# Nanobody variants against a peptidase M20 dimerisation domain-containing protein

The target was the peptidase M20 dimerisation domain-containing protein of Homalodisca liturata, possibly a single domain of it.

Target sequence: MASILSHAPRNPEVPIVAVENFLVELSPDKWYDVGAIVLSDIVRGLTLESFTQMTPVPSAIVAMAQEETPADYLTSAQGFKIPIGSLMASNLHVHPSEWHQAMTGVSRREMILLAARSLVNIYKNSLL

Starting nanobody, numbered sequentially along the chain: EVQLVESGGGLVQAGGSLRLSCVASGITISDLFLAWYRQPPGNERDWVATIGRKYTDYADSVKGRFTVSRDNAKNTLYLQMNSLEPEDTATYYCWDGNNRIWGQGTLVTVSS

Folding the sequences together gives this model.
């Protein structure tokens, strides 16, 4: 979350919204891709977030990410050198922007739209 | 600034061969996860082949006819295309999966 906010613009009177996807292991060998939508309202001192639905990532893809990441990169604690989405798209034989749709039948755009609607209402409630 | 520039496209007769090149600048291609895609006229961009550190894969329609490779000394990704068919007519794009960057494409036309 902090890295998302470090790339935001400039005008403190306007809330900043950023989207970042990340990989999470919820139980042993059960990996998921999740989108976080983060709102930062610097004037009010608020940081709020909503999340997309999770998309399963096969453990074989995580293993491939490890194999495609040089050992010195892994030991630097920077995570994988290749985005999971690139590996998923190659494995599913689809355009890089379409792998969420291919896996789940729900596009990344739809996932983000739903999470953003949630964030709007969370924000409105935080102002009460 | 990172750029990928494809070349080697052109007109070729069915049954012929062609080698595409993708020259990278601003980044070193060794150890990268790279791919070729193609966009047939009036269609969406389709996956063709992928090459990674320990990974190589091909679309079923090109297996046995196309070979993806790289030359780290020339910082160049290649696609060797043999036994070309009219259905291989497309604009071919290279793609850097690590940085999510596309080349501008090179046109391949396969005539009967």
């Amino acid at each position: 979350m902090a890295s998302i906010l470090s790339h935001a613009p400039r005008n403190p009177e306007v809330p900043i919204v950023a989207v970042e996807n990340f990989l999470v292991e919820l139980s042993p060998d059960k990996w998921y891709d999740v989108g976080a939508i983060v709102l930062s309202d610097i004037v009010r001192g608020l940081t709020l977030e909503s999340f997309t639905q999770m998309t399963p990532v096969p453990s074989a893809i995580v293993a491939m990410a490890q194999e495609e990441t040089p050992a010195d990169y892994l030991t630097s604690a920077q995570g994988f050198k290749i985005p999971i989405g690139s590996l998923m798209a190659s494995n599913l034989h689809v355009h890089p922007s379409e792998w969420h749709q291919a896996m789940t039948g729900v596009s990344r755009r739809e996932m983000i739209l739903l999470a953003a609607r949630s964030l709007v209402n969370i924000y409105k409630n935080s102002l009460l | 600034e990172v750029q990928l520039v494809e070349s080697g496209g052109g007109l070729v007769q069915a049954g012929g061969s062609l080698r595409l090149s993708c020259v990278a600048s601003g980044i070193t291609i060794s150890d990268l996860f790279l791919a070729w895609y193609r966009q047939p006229p009036g269609n969406e961009r389709d996956w063709v082949a992928t090459i990674g550190r320990k990974y190589t894969d091909y679309a079923d329609s090109v297996k046995g006819r196309f070979t993806v490779s790289r030359d780290n000394a020339k910082n160049t990704l290649y696609l060797q295309m043999n036994s070309l068919e009219p259905e291989d007519t497309a604009t071919y794009y290279c793609w850097d999966g690590n940085n999510r960057i596309w080349g501008q494409g090179t046109l391949v036309t396969v005539s009967s």

All structures and binding effects here are computed predictions, not measurements.

## 1. Asn98 to Leu

Mutating the binder's Asn98 to Leu was predicted to diminish binding sharply. In the starting design, the first reference, this CDR3 residue hydrogen-bonded to the backbone of target Lys81. A leucine side chain cannot make that bond, but the variant had no reliable bound model, so the cause remained open.

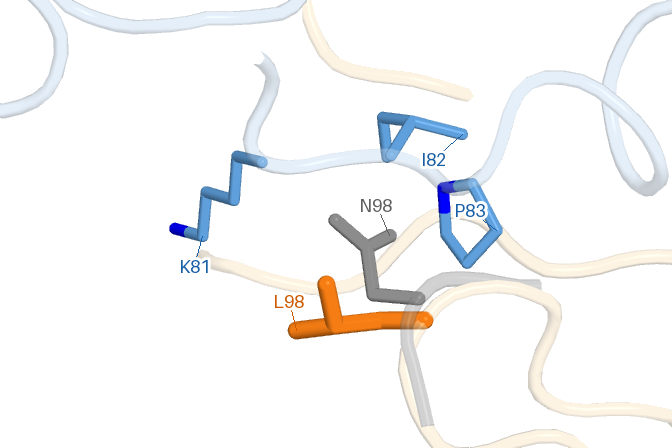
Asn98 to Leu beside target Lys81, Ile82 and Pro83, with the old side chain gray, the new one orange and target residues blue. Each close-up shows one of several predicted models, with close polar atoms joined by dashes; the discussion ignores those that don't recur across predictions.

## 2. Asp31 to Leu, Gly52 to Asp, Arg100 to Trp

With Asp31 to Leu, Gly52 to Asp and Arg100 to Trp combined, predicted affinity fell steeply. Asp31 in CDR1 and Gly52 in CDR2 had only grazed target Glu68, while Arg100 in CDR3 rested on target Pro83. An aspartate near Glu68 might be repelled, but the variant's placement was uncertain and no mutation could be singled out.

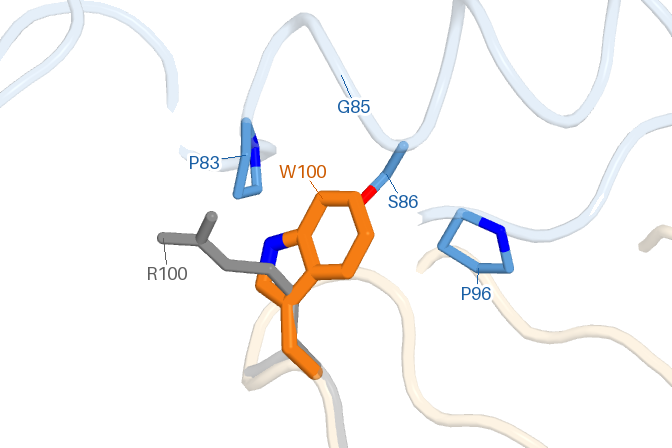
Arg100 to Trp, overlaid on the reference pose, near target Pro83, Ser86 and Pro96.

## 3. Phe33 to Pro, Asp57 to Asn, Gly97 to Ala

Together, Phe33 to Pro, Asp57 to Asn and Gly97 to Ala were expected to hurt badly. The CDR1 ring of Phe33 had lain against target Glu68, Ile82, Leu87 and Ser90. Asp57 in CDR2 brushed target His93, and the backbone of Gly97 in CDR3 hydrogen-bonded to target Ser86. No dependable complex emerged. Losing the ring was a plausible cost, though inseparable from the other mutations.

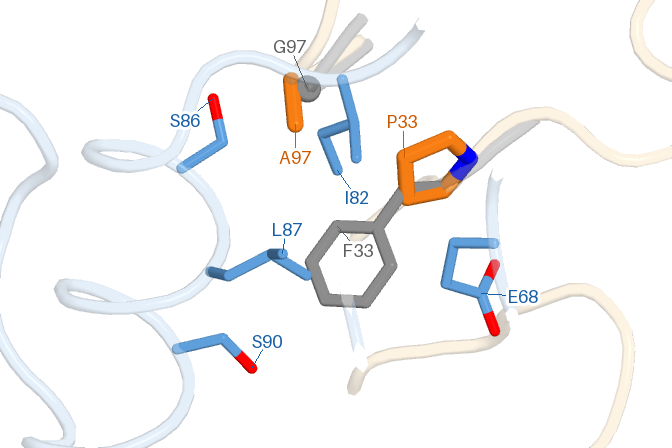
Phe33 to Pro and Gly97 to Ala, overlaid on the reference pose, with target Ile82, Ser86, Leu87 and Ser90.

## 4. Phe33 to Lys

Changing only Phe33 to Lys brought a large fall in predicted affinity. The variant could not be placed with confidence. Although lysine might in principle pair with target Glu68, a flexible, charged chain was probably a poor substitute for a flat ring against target Ile82 and Leu87.

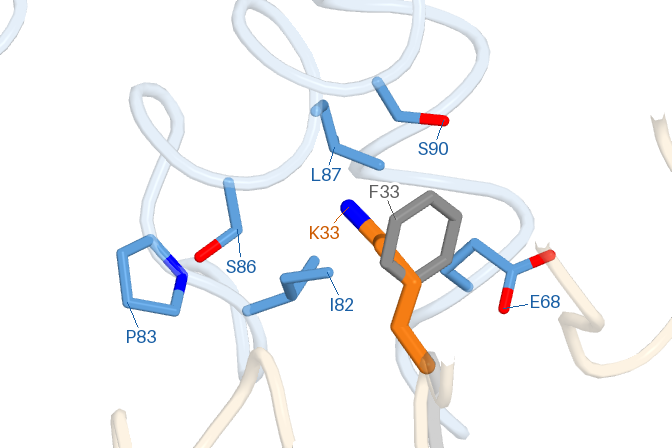
Phe33 to Lys, overlaid on the reference pose, among target Glu68, Ile82, Leu87 and Ser90.

## 5. Phe33 to Tyr, Tyr55 to Phe, Asp57 to Ser

A variant carrying Phe33 to Tyr, Tyr55 to Phe and Asp57 to Ser was predicted to diminish binding greatly. It added a hydroxyl to the ring facing target Ile82 and Leu87, removed one from the CDR2 ring lying on target Met64, and dropped a charge near target His93. These modest changes left no trustworthy pose, and the responsible mutation was unclear.

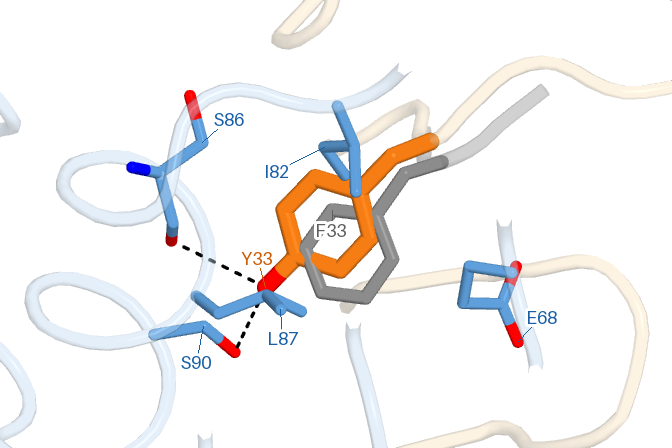
Phe33 to Tyr with target Glu68, Ile82, Ser86, Leu87 and Ser90.

## 6. Asn98 to Tyr

Predicted affinity plunged when Asn98 was mutated to Tyr. The small amide that had bonded to the backbone of target Lys81 became a bulky ring, and the binding arrangement was unresolved. As with leucine, the larger side chain may have fitted this spot poorly.

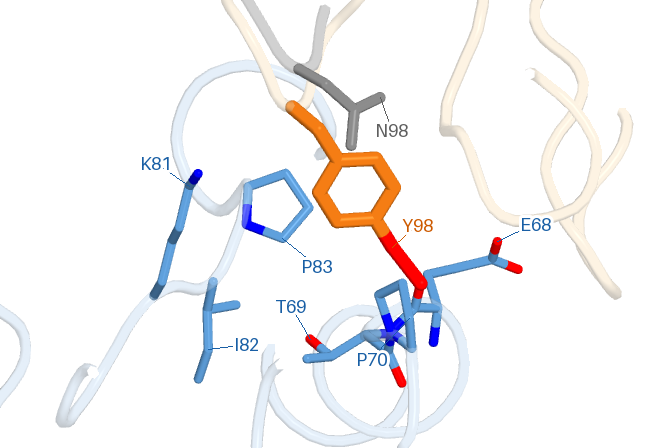
Asn98 to Tyr near target Pro70, Lys81, Ile82 and Pro83.

## 7. Gly52 to Lys, Gly97 to Met, Arg100 to Met

The combination of Gly52 to Lys, Gly97 to Met and Arg100 to Met was expected to hurt. Lys52 reached target Met64. Met97 kept the backbone bond to target Ser86 and packed against Ile82, Ser86 and Leu87, while Met100 stayed on target Pro83.

Elsewhere, binder Phe33 gained target Met64 but lost Ser90. Binder Arg53 in CDR2 formed a salt bridge with target Glu68, yet lost its hydrogen bond to the Glu67 backbone and its own backbone bond to Glu68. The added packing may not have repaid this rearrangement.

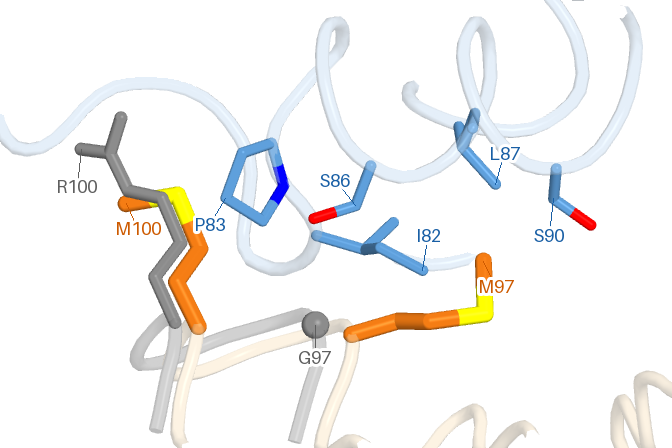
Gly97 to Met and Arg100 to Met with target Ile82, Pro83, Ser86 and Leu87.

## 8. Asp31 to Tyr

On its own, Asp31 to Tyr was predicted to diminish binding. Aspartate had just skimmed target Glu68, and tyrosine made only glancing contact with Glu68, Pro70 and Lys81. The contacts did not explain the decline, although losing a negative charge in the vicinity of Lys81 could have contributed.

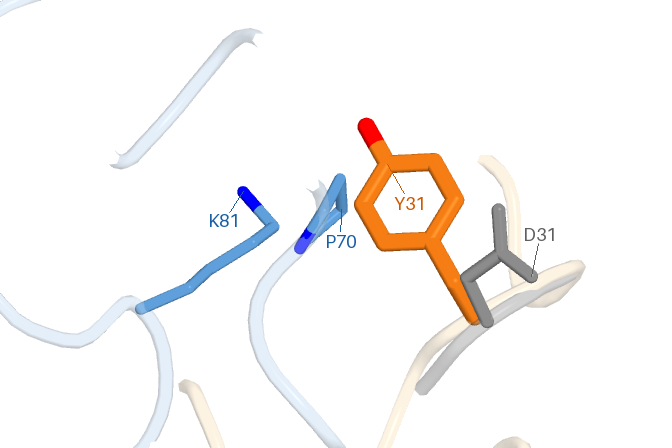
Asp31 to Tyr beside target Pro70 and Lys81.

## 9. Asn98 to Val

Mutating Asn98 to Val was predicted to boost binding, and this variant became the reference. Valine gave up the hydrogen bond to the backbone of target Lys81 and packed against that residue instead. Binder Asp31 also settled onto target Pro70, and binder Tyr55 gained a backbone hydrogen bond to target Glu68.

The lost asparagine bond therefore could not by itself explain the leucine and tyrosine results. Shape seemed more important, with compact, beta-branched valine perhaps fitting where longer side chains did not.

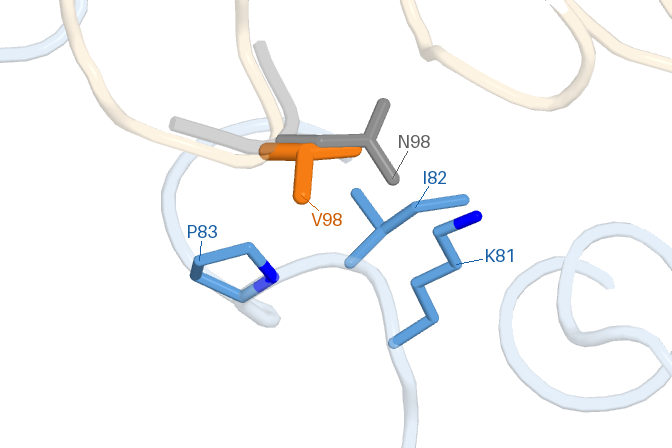
Asn98 to Val with target Lys81, Ile82 and Pro83.

## 10. Asp31 to Ser, Thr50 to Leu, Arg53 to Asp

Adding Asp31 to Ser, Thr50 to Leu and Arg53 to Asp was expected to hurt severely. In the reference, Asp31 lay on target Pro70 and Thr50 in CDR2 hydrogen-bonded to target Ser90. Arg53 bonded to target Glu67 and Glu68 and packed against Glu68 and Pro70. Reversing its charge beside these glutamates was a likely liability, but no mutation was isolated and no convincing complex was obtained.

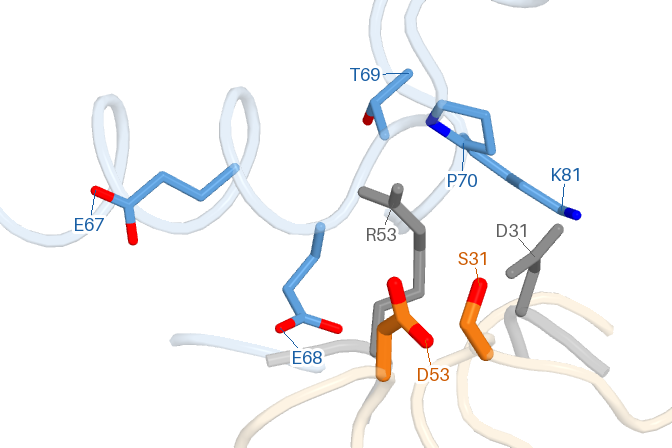
Arg53 to Asp and Asp31 to Ser, overlaid on the reference pose, near target Glu67, Glu68, Pro70 and Lys81.

## 11. Gly97 to Ser

The single mutation Gly97 to Ser sent predicted affinity far down. Glycine's backbone had bonded to target Ser86, and with serine the pose became unreliable. Simple crowding was an incomplete explanation, since methionine had been accommodated here in variant 7, albeit with other mutations and at a predicted cost. Glycine's backbone freedom may have suited this loop.

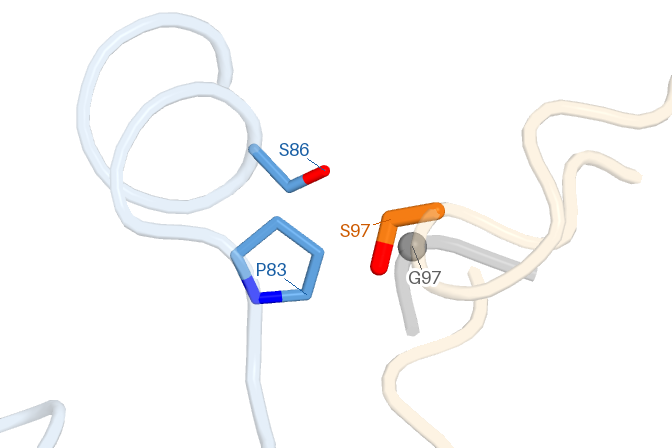
Gly97 to Ser next to target Pro83 and Ser86.

## 12. Phe33 to Trp, Thr50 to Val, Arg100 to Leu

With Phe33 to Trp, Thr50 to Val and Arg100 to Leu, predicted affinity rose, and all three were carried into a new reference. In the Val98 background, Phe33 had contacted target Met64, Ile82, Ser86, Leu87 and Ser90. Tryptophan kept these, reached Glu68 and hydrogen-bonded to Ser90. Val50 packed against Ser90 where threonine had bonded to it, and Leu100 loosened the contact with target Pro83, only brushing it and Ser86.

Binder Asp31 gained packing with target Lys81, framework Trp47 with target Ser90, and binder Tyr55 a hydrogen bond to target Glu67. The broader indole may have covered the patch better while taking over threonine's polar role, but the credit belonged to the set.

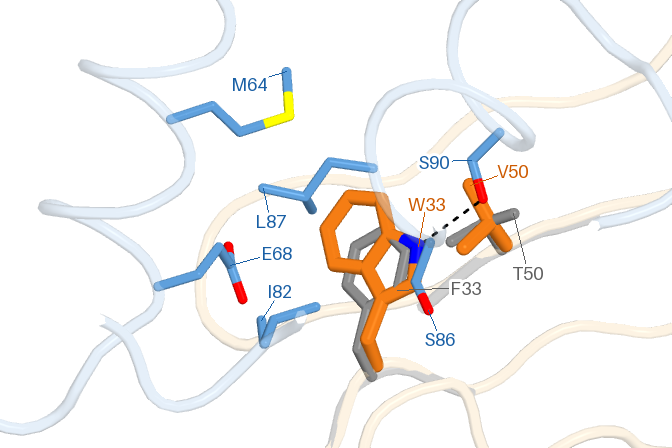
Phe33 to Trp and Thr50 to Val with target Met64, Glu68, Ile82, Leu87 and Ser90.

## 13. Asp57 to Asn, Gly97 to Leu, Leu100 to Gln

Introducing Asp57 to Asn, Gly97 to Leu and Leu100 to Gln was predicted to diminish binding drastically. By this stage Asp57 hydrogen-bonded to target His93, Gly97 still bonded to target Ser86, and Leu100 was peripheral. The variant had no credible placement. Replacing glycine was suspect, given the serine result, though neutralizing Asp57 might also have mattered.

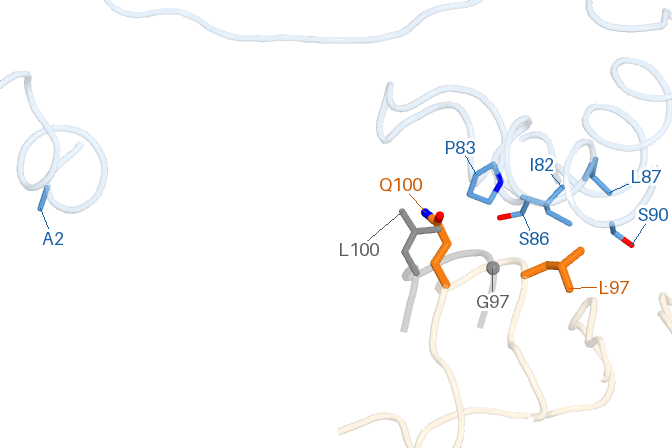
Gly97 to Leu and Leu100 to Gln near target Ile82, Pro83, Ser86 and Leu87.

## 14. Asp31 to Asn

Predicted affinity fell with Asp31 to Asn. Both residues sat against target Pro70 and Lys81, so the contacts offered no explanation. Because the side chains are almost the same size, the result suggested that the negative charge was useful near Lys81, although no salt bridge was modeled.

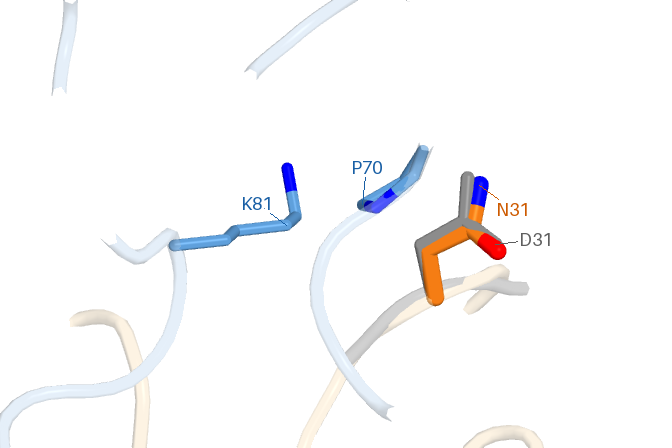
Asp31 to Asn against target Pro70 and Lys81.

## 15. Trp33 to Ile

Trp33 to Ile was expected to hurt greatly. The indole had spanned the surface from target Met64 to Ile82 and Leu87 and bonded to Ser90, whereas the variant yielded no reliable pose. Hydrophobicity alone seemed insufficient here, as isoleucine lacks both the breadth of a ring and a side-chain hydrogen-bond donor.

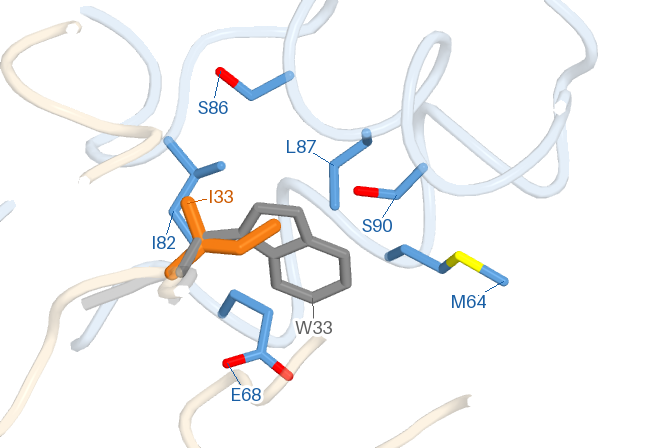
Trp33 to Ile among target Met64, Ile82, Leu87 and Ser90.

## 16. Asp31 to Glu, Trp33 to Ile, Gly52 to Arg

Combining Asp31 to Glu, Trp33 to Ile and Gly52 to Arg produced a steep fall in predicted affinity. The variant lengthened the acid beside target Pro70 and Lys81, removed the indole and put a positive charge near target Glu68. Its position on the target was uncertain. Isoleucine alone had been enough for such a result, so the other mutations could not be judged, beyond offering no rescue.

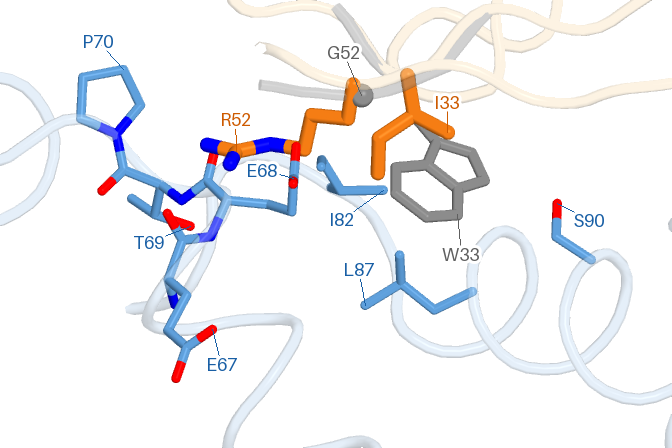
Trp33 to Ile and Gly52 to Arg, overlaid on the reference pose, with target Glu67, Glu68, Ile82 and Leu87.

## The best design and what the target favors

Variant 12 was the best overall, carrying Phe33 to Trp, Thr50 to Val, Asn98 to Val and Arg100 to Leu. Its interface was modeled with confidence, and its predicted binding was far better than that of the starting design.

Final sequence: EVQLVESGGGLVQAGGSLRLSCVASGITISDLWLAWYRQPPGNERDWVAVIGRKYTDYADSVKGRFTVSRDNAKNTLYLQMNSLEPEDTATYYCWDGVNLIWGQGTLVTVSS

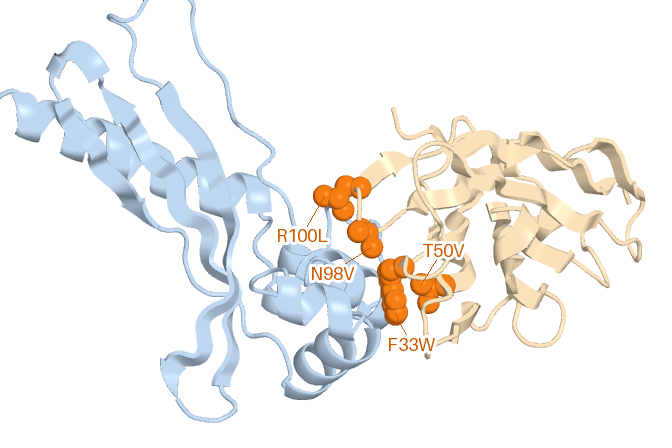
The final complex, with the target pale blue, the binder pale orange and side chains differing from the start as orange spheres.

The predictions favored a broad aromatic at binder position 33, covering target Met64, Ile82 and Leu87. The best arrangement had tryptophan there, bonded to target Ser90, with Val50 alongside and Leu100 at the margin. In CDR3, they favored compact valine at 98 against target Lys81 and Ile82, and glycine at 97 with its backbone bonded to target Ser86. Aspartate was preferred at 31, near target Pro70 and Lys81.

In CDR2, the backbones of Arg53, Lys54 and Tyr55 bonded to target Glu68, the Tyr55 side chain to target Glu67, and Asp57 to target His93. Binder Tyr37, Arg45, Trp47, Trp95 and Trp102 covered the target loop from His93 to Pro96. None of these was mutated alone, so the case for keeping them rested mainly on modeled contacts.

The predictions argued against lysine or isoleucine at 33, leucine or tyrosine at 98, serine at 97, and asparagine or tyrosine at 31. Other replacements of Gly97, side chains at Gly52 and an acid at 53 also warranted caution, though they fared poorly only in combinations.